Target, DUF4351 domain-containing protein from Bacteria: MPYLSTIERMAIKRGFEKGRSEGRSEGRSEGQALGQAELLARILRRRFGELPAWAERRLAQATSVQLEGWTDRVLDAATLEAVFD
Starting binder, a nanobody: QVQLQESGGGLVQAGGSLRLSCAASAADFDTLVMGWYRQAPGKERAAAAAALNAGNTWAADSVKGRFTISRDNAKNTVYLQMNSLKPEDTAVYYCAARKLFDYSYRYWGQGTQVTVSS

Predicted starting complex, target first:
């Protein structure tokens, strides 16, 4: 359940890269950050099930730097807490 | 169980400004993505702006640089500051809310009319 197949990992990575590219074409980080947070929340639910309130708040209050770091860990972290380290 | 109420619409001259407010009745308002949508006569409803939080917001290309979404989580309120208004901004403006992991907005206000005269 916490593991993702190679094909799933590649599809998720493509989604993150596409979101960055589309945000870059607008010349602002605000659209990119919202798209990253949306995708990250969906991946977290798929890996770990229903998110506890503390995780939802962390996502809702995230800075762009935090979102980038959490995105880097979301596929390989062993636990939900480790993503938000 | 989220209820949304818009206010601040009205008639304004082109080049003018208007600020819309949306009061939310919601537990955990700070976890919601808040958005403003608009529907011009004869057109489909379209997103104008969205806010994850105070520092992470988005605005559609058609209003970028002119409209700014903001939110005050202490007051359960989201705002849309509209500057340099044009007649094509004439529409009903809707406040909307969703969870981050939802694919669509589940909660909608009744809408407020904005009319921009030339």
């Amino acid at each position: 359940m916490p593991y993702l197949s190679t094909i799933e990992r590649m599809a998720i990575k493509r989604g993150f890269e596409k979101g960055r590219s589309e945000g870059r074409s607008e010349g602002r980080s605000e659209g990119q950050a919202l798209g990253q947070a949306e995708l990250l929340a969906r991946i977290l639910r798929r890996r770990f099930g229903e998110l506890p309130a503390w995780a939802e708040r962390r996502l809702a209050q995230a800075t762009s730097v935090q979102l980038e770091g959490w995105t880097d860990r979301v596929l390989d972290a062993a636990t939900l807490e480790a993503v938000f380290d | 169980q989220v209820q949304l109420q818009e206010s601040g619409g009205g008639l304004v001259q082109a080049g003018g400004s208007l600020r819309l407010s949306c009061a939310a009745s919601a537990a955990d308002f700070d976890t919601l993505v808040m958005g403003w949508y608009r529907q011009a006569p004869g057109k489909e409803r379209a997103a104008a702006a969205a806010a994850l939080n105070a520092g992470n917001t988005w605005a559609a290309d058609s209003v970028k640089g002119r409209f700014t979404i903001s939110r005050d989580n202490a007051k359960n309120t989201v705002y849309l500051q509209m500057n340099s208004l044009k007649p094509e901004d004439t529409a009903v403006y809707y406040c909307a809310a969703r969870k981050l992991f939802d694919y669509s907005y589940r909660y909608w206000g009744q809408g407020t009319q904005v009319t921009v005269s030339s």
All the structures and binding effects described here come from computation; none has been measured in a laboratory.

## Step 1: R98Q

Q: Residues are numbered sequentially along each chain. R98 sits in the binder's CDR3, where it packs against target E38 and forms a salt bridge with it, while lying close to the like-charged target R42. What does the replacement R98Q do?

A: Predicted binding is reduced, and the starting design remains the best design so far. The model settles on no reliable placement for this variant, so Q98's contacts cannot be read. A likely reason is charge: glutamine is polar but neutral, so it cannot keep the salt bridge with E38.

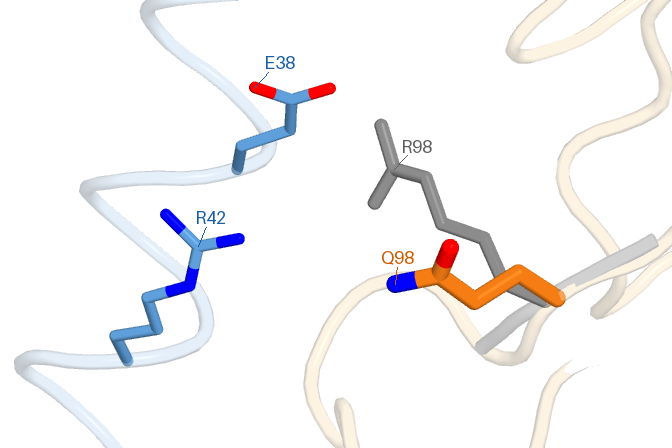
Close-up of R98Q, with the old side chain in gray, the new one in orange and target residues E38 and R42 in blue. These views use one predicted model apiece and draw its polar contacts as dashes; only those that persist from model to model count as bonds in the text.

## Step 2: F101G

Q: F101, also in CDR3, packs on target A41 and R45, and its backbone hydrogen-bonds to R42. What if the whole aromatic side chain goes, as in F101G?

A: The predicted effect is positive, and F101G is carried forward. The binder shifts. G101's backbone now hydrogen-bonds to E38 and R42, and the backbone of neighboring L100 gains a hydrogen bond to R45. In CDR2, N53 and N56 lose their hydrogen bonds to the backbone of A62, and N56 no longer packs on A33. Perhaps the small, flexible glycine lets the loop sit in a way that a bulky phenylalanine prevents.

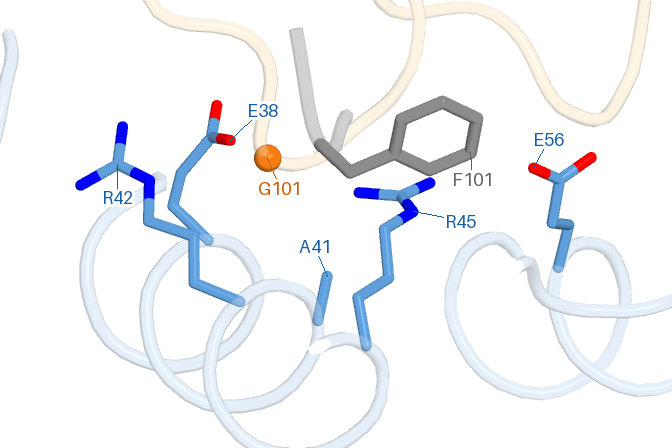
Close-up of F101G, with target residues E38, A41, R42, R45 and E56.

## Step 3: T31V

Q: T31 in CDR1 packs on target E56 and R57. Valine is close to threonine in size but has a methyl group in place of the hydroxyl. How does T31V fare?

A: Predicted binding is weaker, so T31 stays. V31 still packs on R57 but loses E56, and nearby D30 stops packing on R57 as the pose shifts. Losing the polar hydroxyl may matter beside these two charged target residues.

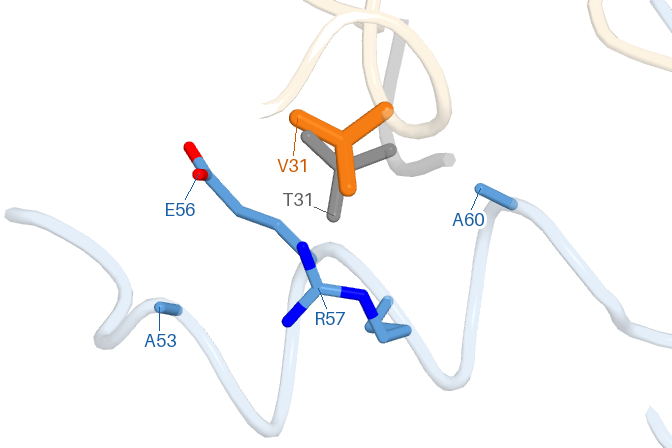
Close-up of T31V, with target residues A53, E56, R57 and A60.

## Step 4: N53V

Q: In the best design so far, the side chain of N53, in CDR2, hydrogen-bonds to the backbone of target A60. What happens with N53V, which swaps that polar side chain for a nonpolar one?

A: Predicted binding is essentially unchanged, and the best design so far keeps N53. V53 packs on A60 instead of hydrogen-bonding there. Elsewhere, D30 loses its packing on R57, L52 on A60 and L100 on A41. One plausible reading is that nonpolar contact with A60 roughly makes up for the lost hydrogen bond.

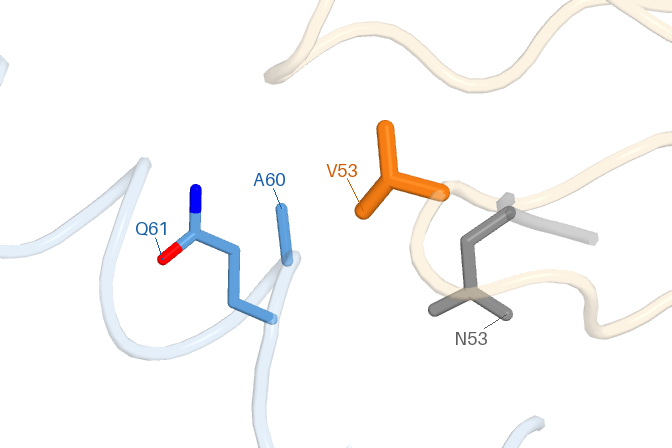
Close-up of N53V, the old binder laid onto the new pose, with target residues A60 and Q61.

## Step 5: D30S

Q: D30 in CDR1 packs on target R57 and forms a salt bridge with it. Serine is smaller and uncharged. What does D30S do?

A: The predicted effect is negative, and D30 is retained. S30 makes only slight contact with A60, and its link to R57 is gone. The likely cause is the loss of a negative charge facing a positive one.

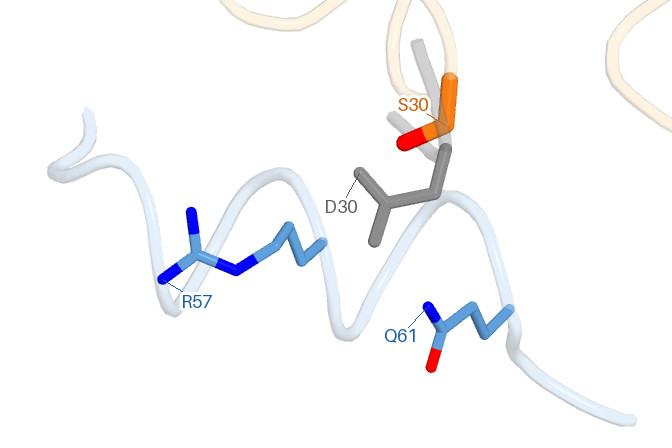
Close-up of D30S, with target residues R57 and Q61.

## Step 6: L52Y

Q: L52 in CDR2 packs on target A60. Would a larger, aromatic side chain with a hydroxyl serve better, as in L52Y?

A: It is predicted to bind less well, so L52 stays. Y52 packs on L34 rather than A60, and the pose moves. N56 gains packing on E30 and K99 on E56, but D30 loses its packing on R57, N53 its hydrogen bond to A60's backbone, and L100 its packing on A41. Tyrosine's bulk probably forces the move.

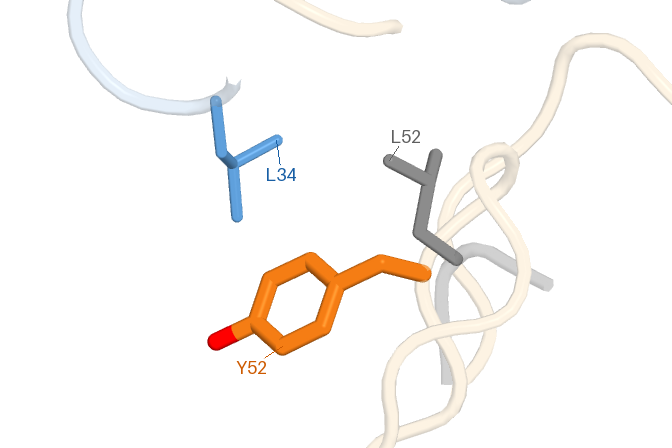
Close-up of L52Y, the old binder laid onto the new pose, with target residue L34.

## Step 7: L100D

Q: L100 in CDR3 packs on target A37, E38, A41 and L59, and its backbone hydrogen-bonds to R45. What follows from L100D, which puts an acid there?

A: Predicted binding is greatly reduced, and the replacement is dropped. No dependable pose emerges, so there are no new contacts to describe. Aspartate's charge is a poor match for the mostly nonpolar surface formed by A37, A41 and L59, which probably explains much of the loss.

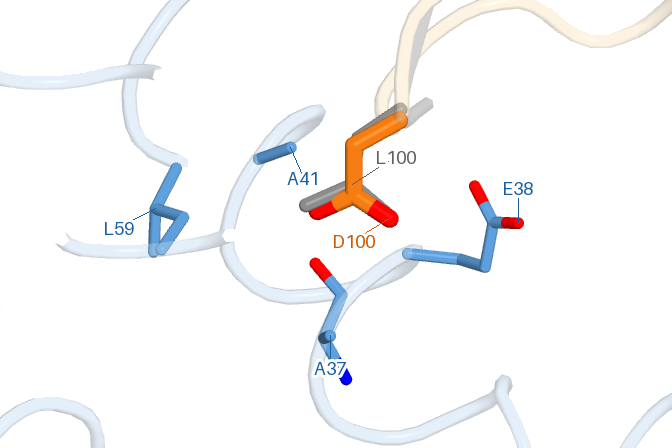
Close-up of L100D, the variant laid onto the earlier pose, with target residues A37, E38, A41 and L59.

## Step 8: L52F

Q: Back at L52, which packs on target A60, L52F offers an aromatic ring without tyrosine's hydroxyl. Does that change the picture?

A: Predicted binding is again reduced, and leucine remains. F52 packs on L34 instead of A60. N53 now packs on A60 but loses its hydrogen bond to that residue's backbone, while D30 loses packing on R57 and L100 on A41. Since both aromatic residues fall short here, size looks a likelier problem than the hydroxyl.

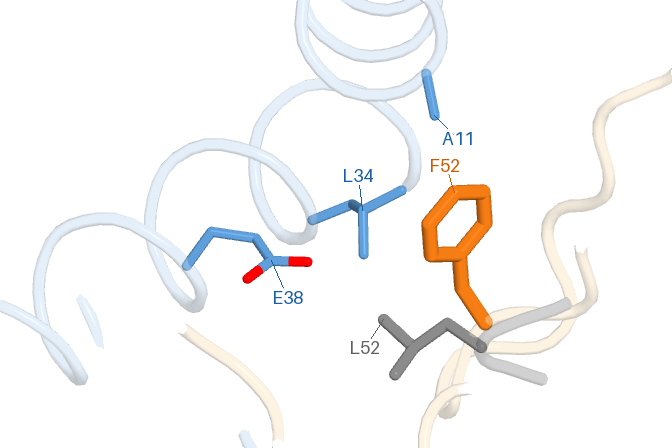
Close-up of L52F, the old binder laid onto the new pose, with target residues A11, L34 and E38.

## Step 9: L100K

Q: L100 still packs on target A37, E38, A41 and L59, with its backbone bonded to R45. Target E38 is acidic, so could a basic side chain work, as in L100K?

A: Predicted binding is much weaker, and L100 is kept. Once more the model gives no trustworthy pose. With either sign of charge doing badly, the likeliest reason is that this mostly nonpolar surface does not suit a charged side chain, even with E38 nearby.

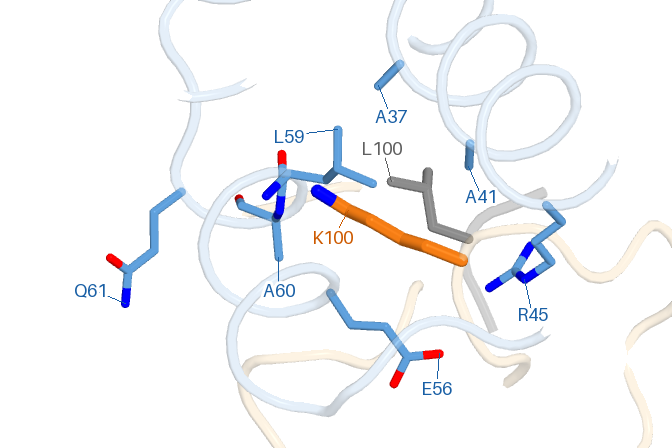
Close-up of L100K, the variant laid onto the earlier pose, with target residues A37, A41, R45, E56, L59, A60 and Q61.

## Step 10: K99R

Q: K99 in CDR3 makes only light contact with target R45, E50 and E56. K99R keeps the positive charge on a larger side chain. What is the effect?

A: Predicted binding is improved, and the best design so far now carries F101G/K99R. R99 packs on R45 despite their like charges, and N56 regains packing on A33 as the pose shifts. Arginine's greater size may give it a firmer hold on R45 than lysine has.

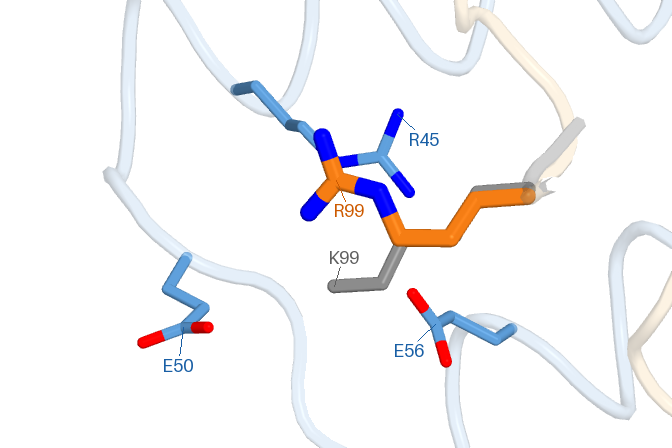
Close-up of K99R, the old binder laid onto the new pose, with target residues R45, E50 and E56.

## Step 11: D30E

Q: D30 packs on target R57 and forms a salt bridge with it. D30E preserves the charge but lengthens the side chain. Is charge enough?

A: Predicted binding is reduced, and aspartate stays. E30 keeps the salt bridge with R57 but not the packing, and the pose shifts. Glutamate's extra length probably fits less well here, so charge alone does not appear to suffice.

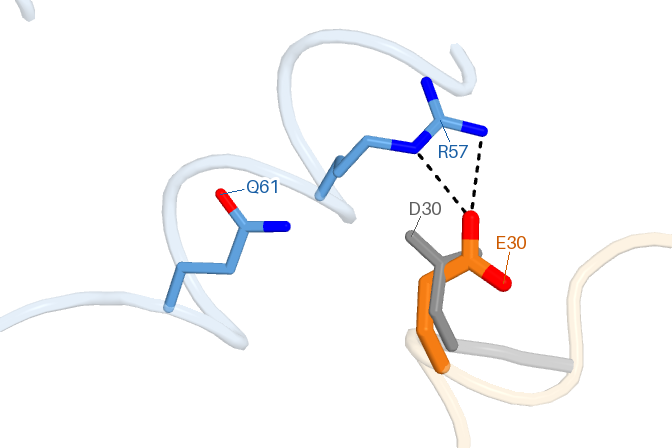
Close-up of D30E, with target residues R57 and Q61.

## Step 12: T31S

Q: T31 packs on target E56 and R57. T31S keeps the hydroxyl but removes a methyl group. How much does that small trim matter?

A: The predicted effect is strongly negative, and T31 is retained. S31 only grazes E56, R57 and A60, and D30 loses both its packing and its salt bridge with R57. The missing methyl may leave too little surface for packing, though such a large effect from so small a change is not fully explained by the contacts.

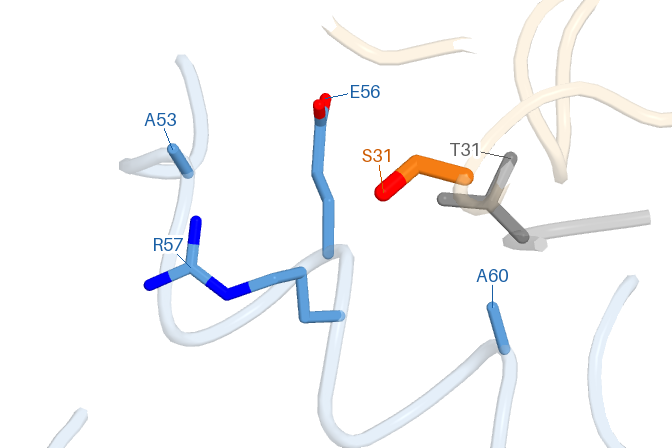
Close-up of T31S, with target residues A53, E56, R57 and A60.

## Step 13: N56L

Q: N56 in CDR2 packs on target A33 and L34. What if this polar side chain becomes a nonpolar one, as in N56L?

A: Predicted binding is stronger, and N56L joins the best design so far. L56 packs on A33, A62 and L67. Elsewhere, T31 gains packing on A60, W58 on G31, and N53 a hydrogen bond to A62's backbone; D30 loses packing on R57 and L52 on L34. Leucine probably suits its nonpolar neighbors better than asparagine does.

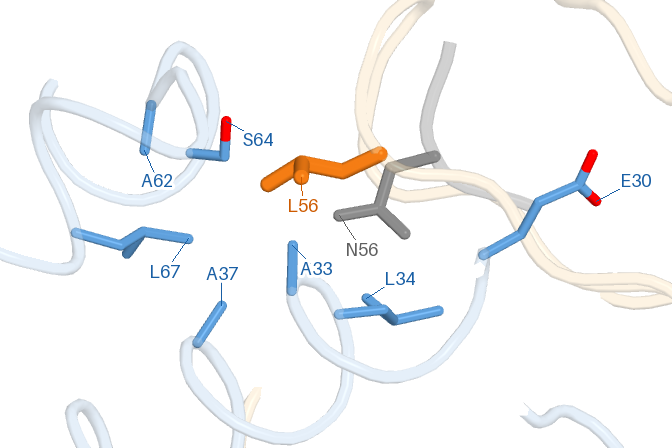
Close-up of N56L, with target residues E30, A33, L34, A37, A62, S64 and L67.

## Step 14: L100I

Q: L100 packs on target A37, E38, A41 and L59, with a backbone hydrogen bond to R45. L100I keeps the side chain nonpolar and the same size, but branches it differently. Is that equivalent?

A: Predicted binding is reduced, so leucine stays. I100 makes all the same contacts. The one listed loss is elsewhere, a salt bridge between the binder's framework residue D61 and target R28. The contacts at position 100 do not explain the result; side-chain shape is a possible but unproven reason.

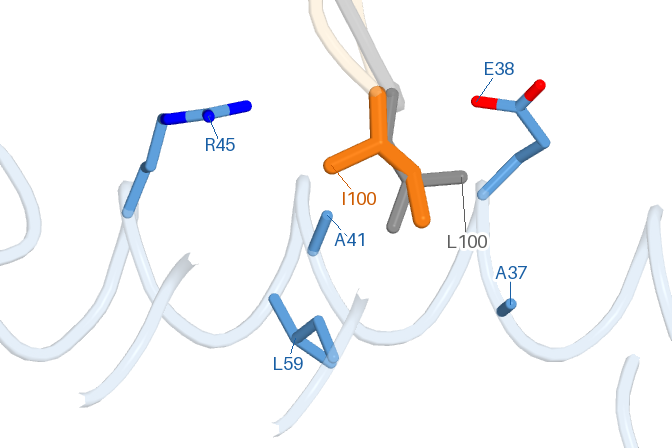
Close-up of L100I, with target residues A37, E38, A41, R45 and L59.

## Step 15: R99G

Q: R99, which entered at step 10, packs on target R45 despite the like charge. What does R99G, which removes the side chain, reveal?

A: The predicted effect is negative, and R99 is kept. G99 has no lasting contact with the target. The simplest inference is that the packing on R45 is worth more than relief from the like charges.

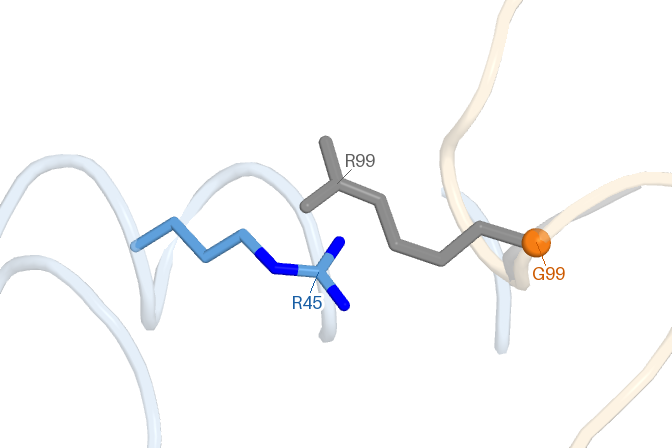
Close-up of R99G, with target residue R45.

## Step 16: L56Q

Q: L56 packs on target A33, A62 and L67. L56Q brings back a polar side chain, longer than the original asparagine. Can it compete?

A: Predicted binding is weaker, and L56 remains. Q56's side chain hydrogen-bonds to the backbone of A62, but the packing is lost. D30 regains packing on R57 and L52 on L34, while T31 loses A60, W58 loses G31, and N53 its hydrogen bond to A62's backbone. A polar side chain probably gains too little here to replace nonpolar contact.

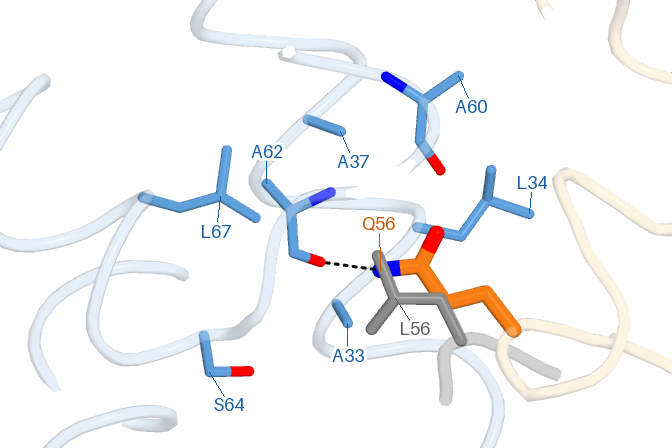
Close-up of L56Q, with target residues A33, L34, A37, A60, A62, S64 and L67.

## The final design

The overall best is F101G/K99R/N56L, with predicted binding far stronger than the starting design's.

Final binder: QVQLQESGGGLVQAGGSLRLSCAASAADFDTLVMGWYRQAPGKERAAAAAALNAGLTWAADSVKGRFTISRDNAKNTVYLQMNSLKPEDTAVYYCAARRLGDYSYRYWGQGTQVTVSS

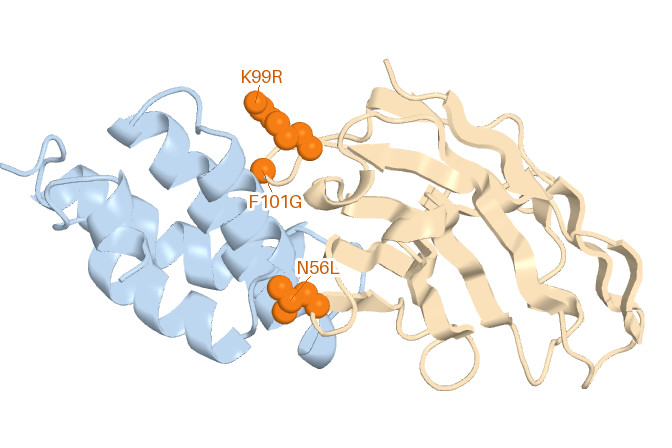
The whole final complex, with the target in pale blue, the binder in pale orange and the side chains that differ from the start as orange spheres.

## What this target wants from a binder

The predictions favor a nonpolar center with charged partners around it. At position 100, leucine is preferred against A37, A41 and L59; charged residues do very badly, and even isoleucine falls short. Position 56 favors leucine over asparagine or glutamine, beside A33, A62 and L67. Position 52 favors leucine over the larger aromatics.

Around that center, position 30 favors aspartate facing R57, with both charge and length seeming to count. Position 98 favors arginine, which pairs with E38, over glutamine. Position 99 favors arginine over lysine or glycine, packed on R45. Position 31 favors threonine, since neither valine nor serine replaces it. Position 101 favors glycine over phenylalanine, the only two residues compared there. Position 53 looks tolerant: asparagine and valine come out alike.

D28, W58, D61 and Y103 also touch the target in the final model, but they were never varied, so their importance is open. The things to avoid, on these predictions, are charge at position 100, aromatic bulk at 52, and loss of the charged side chains at 30 and 98. Many replacements also shift the whole pose, so the reasons given here remain inferences.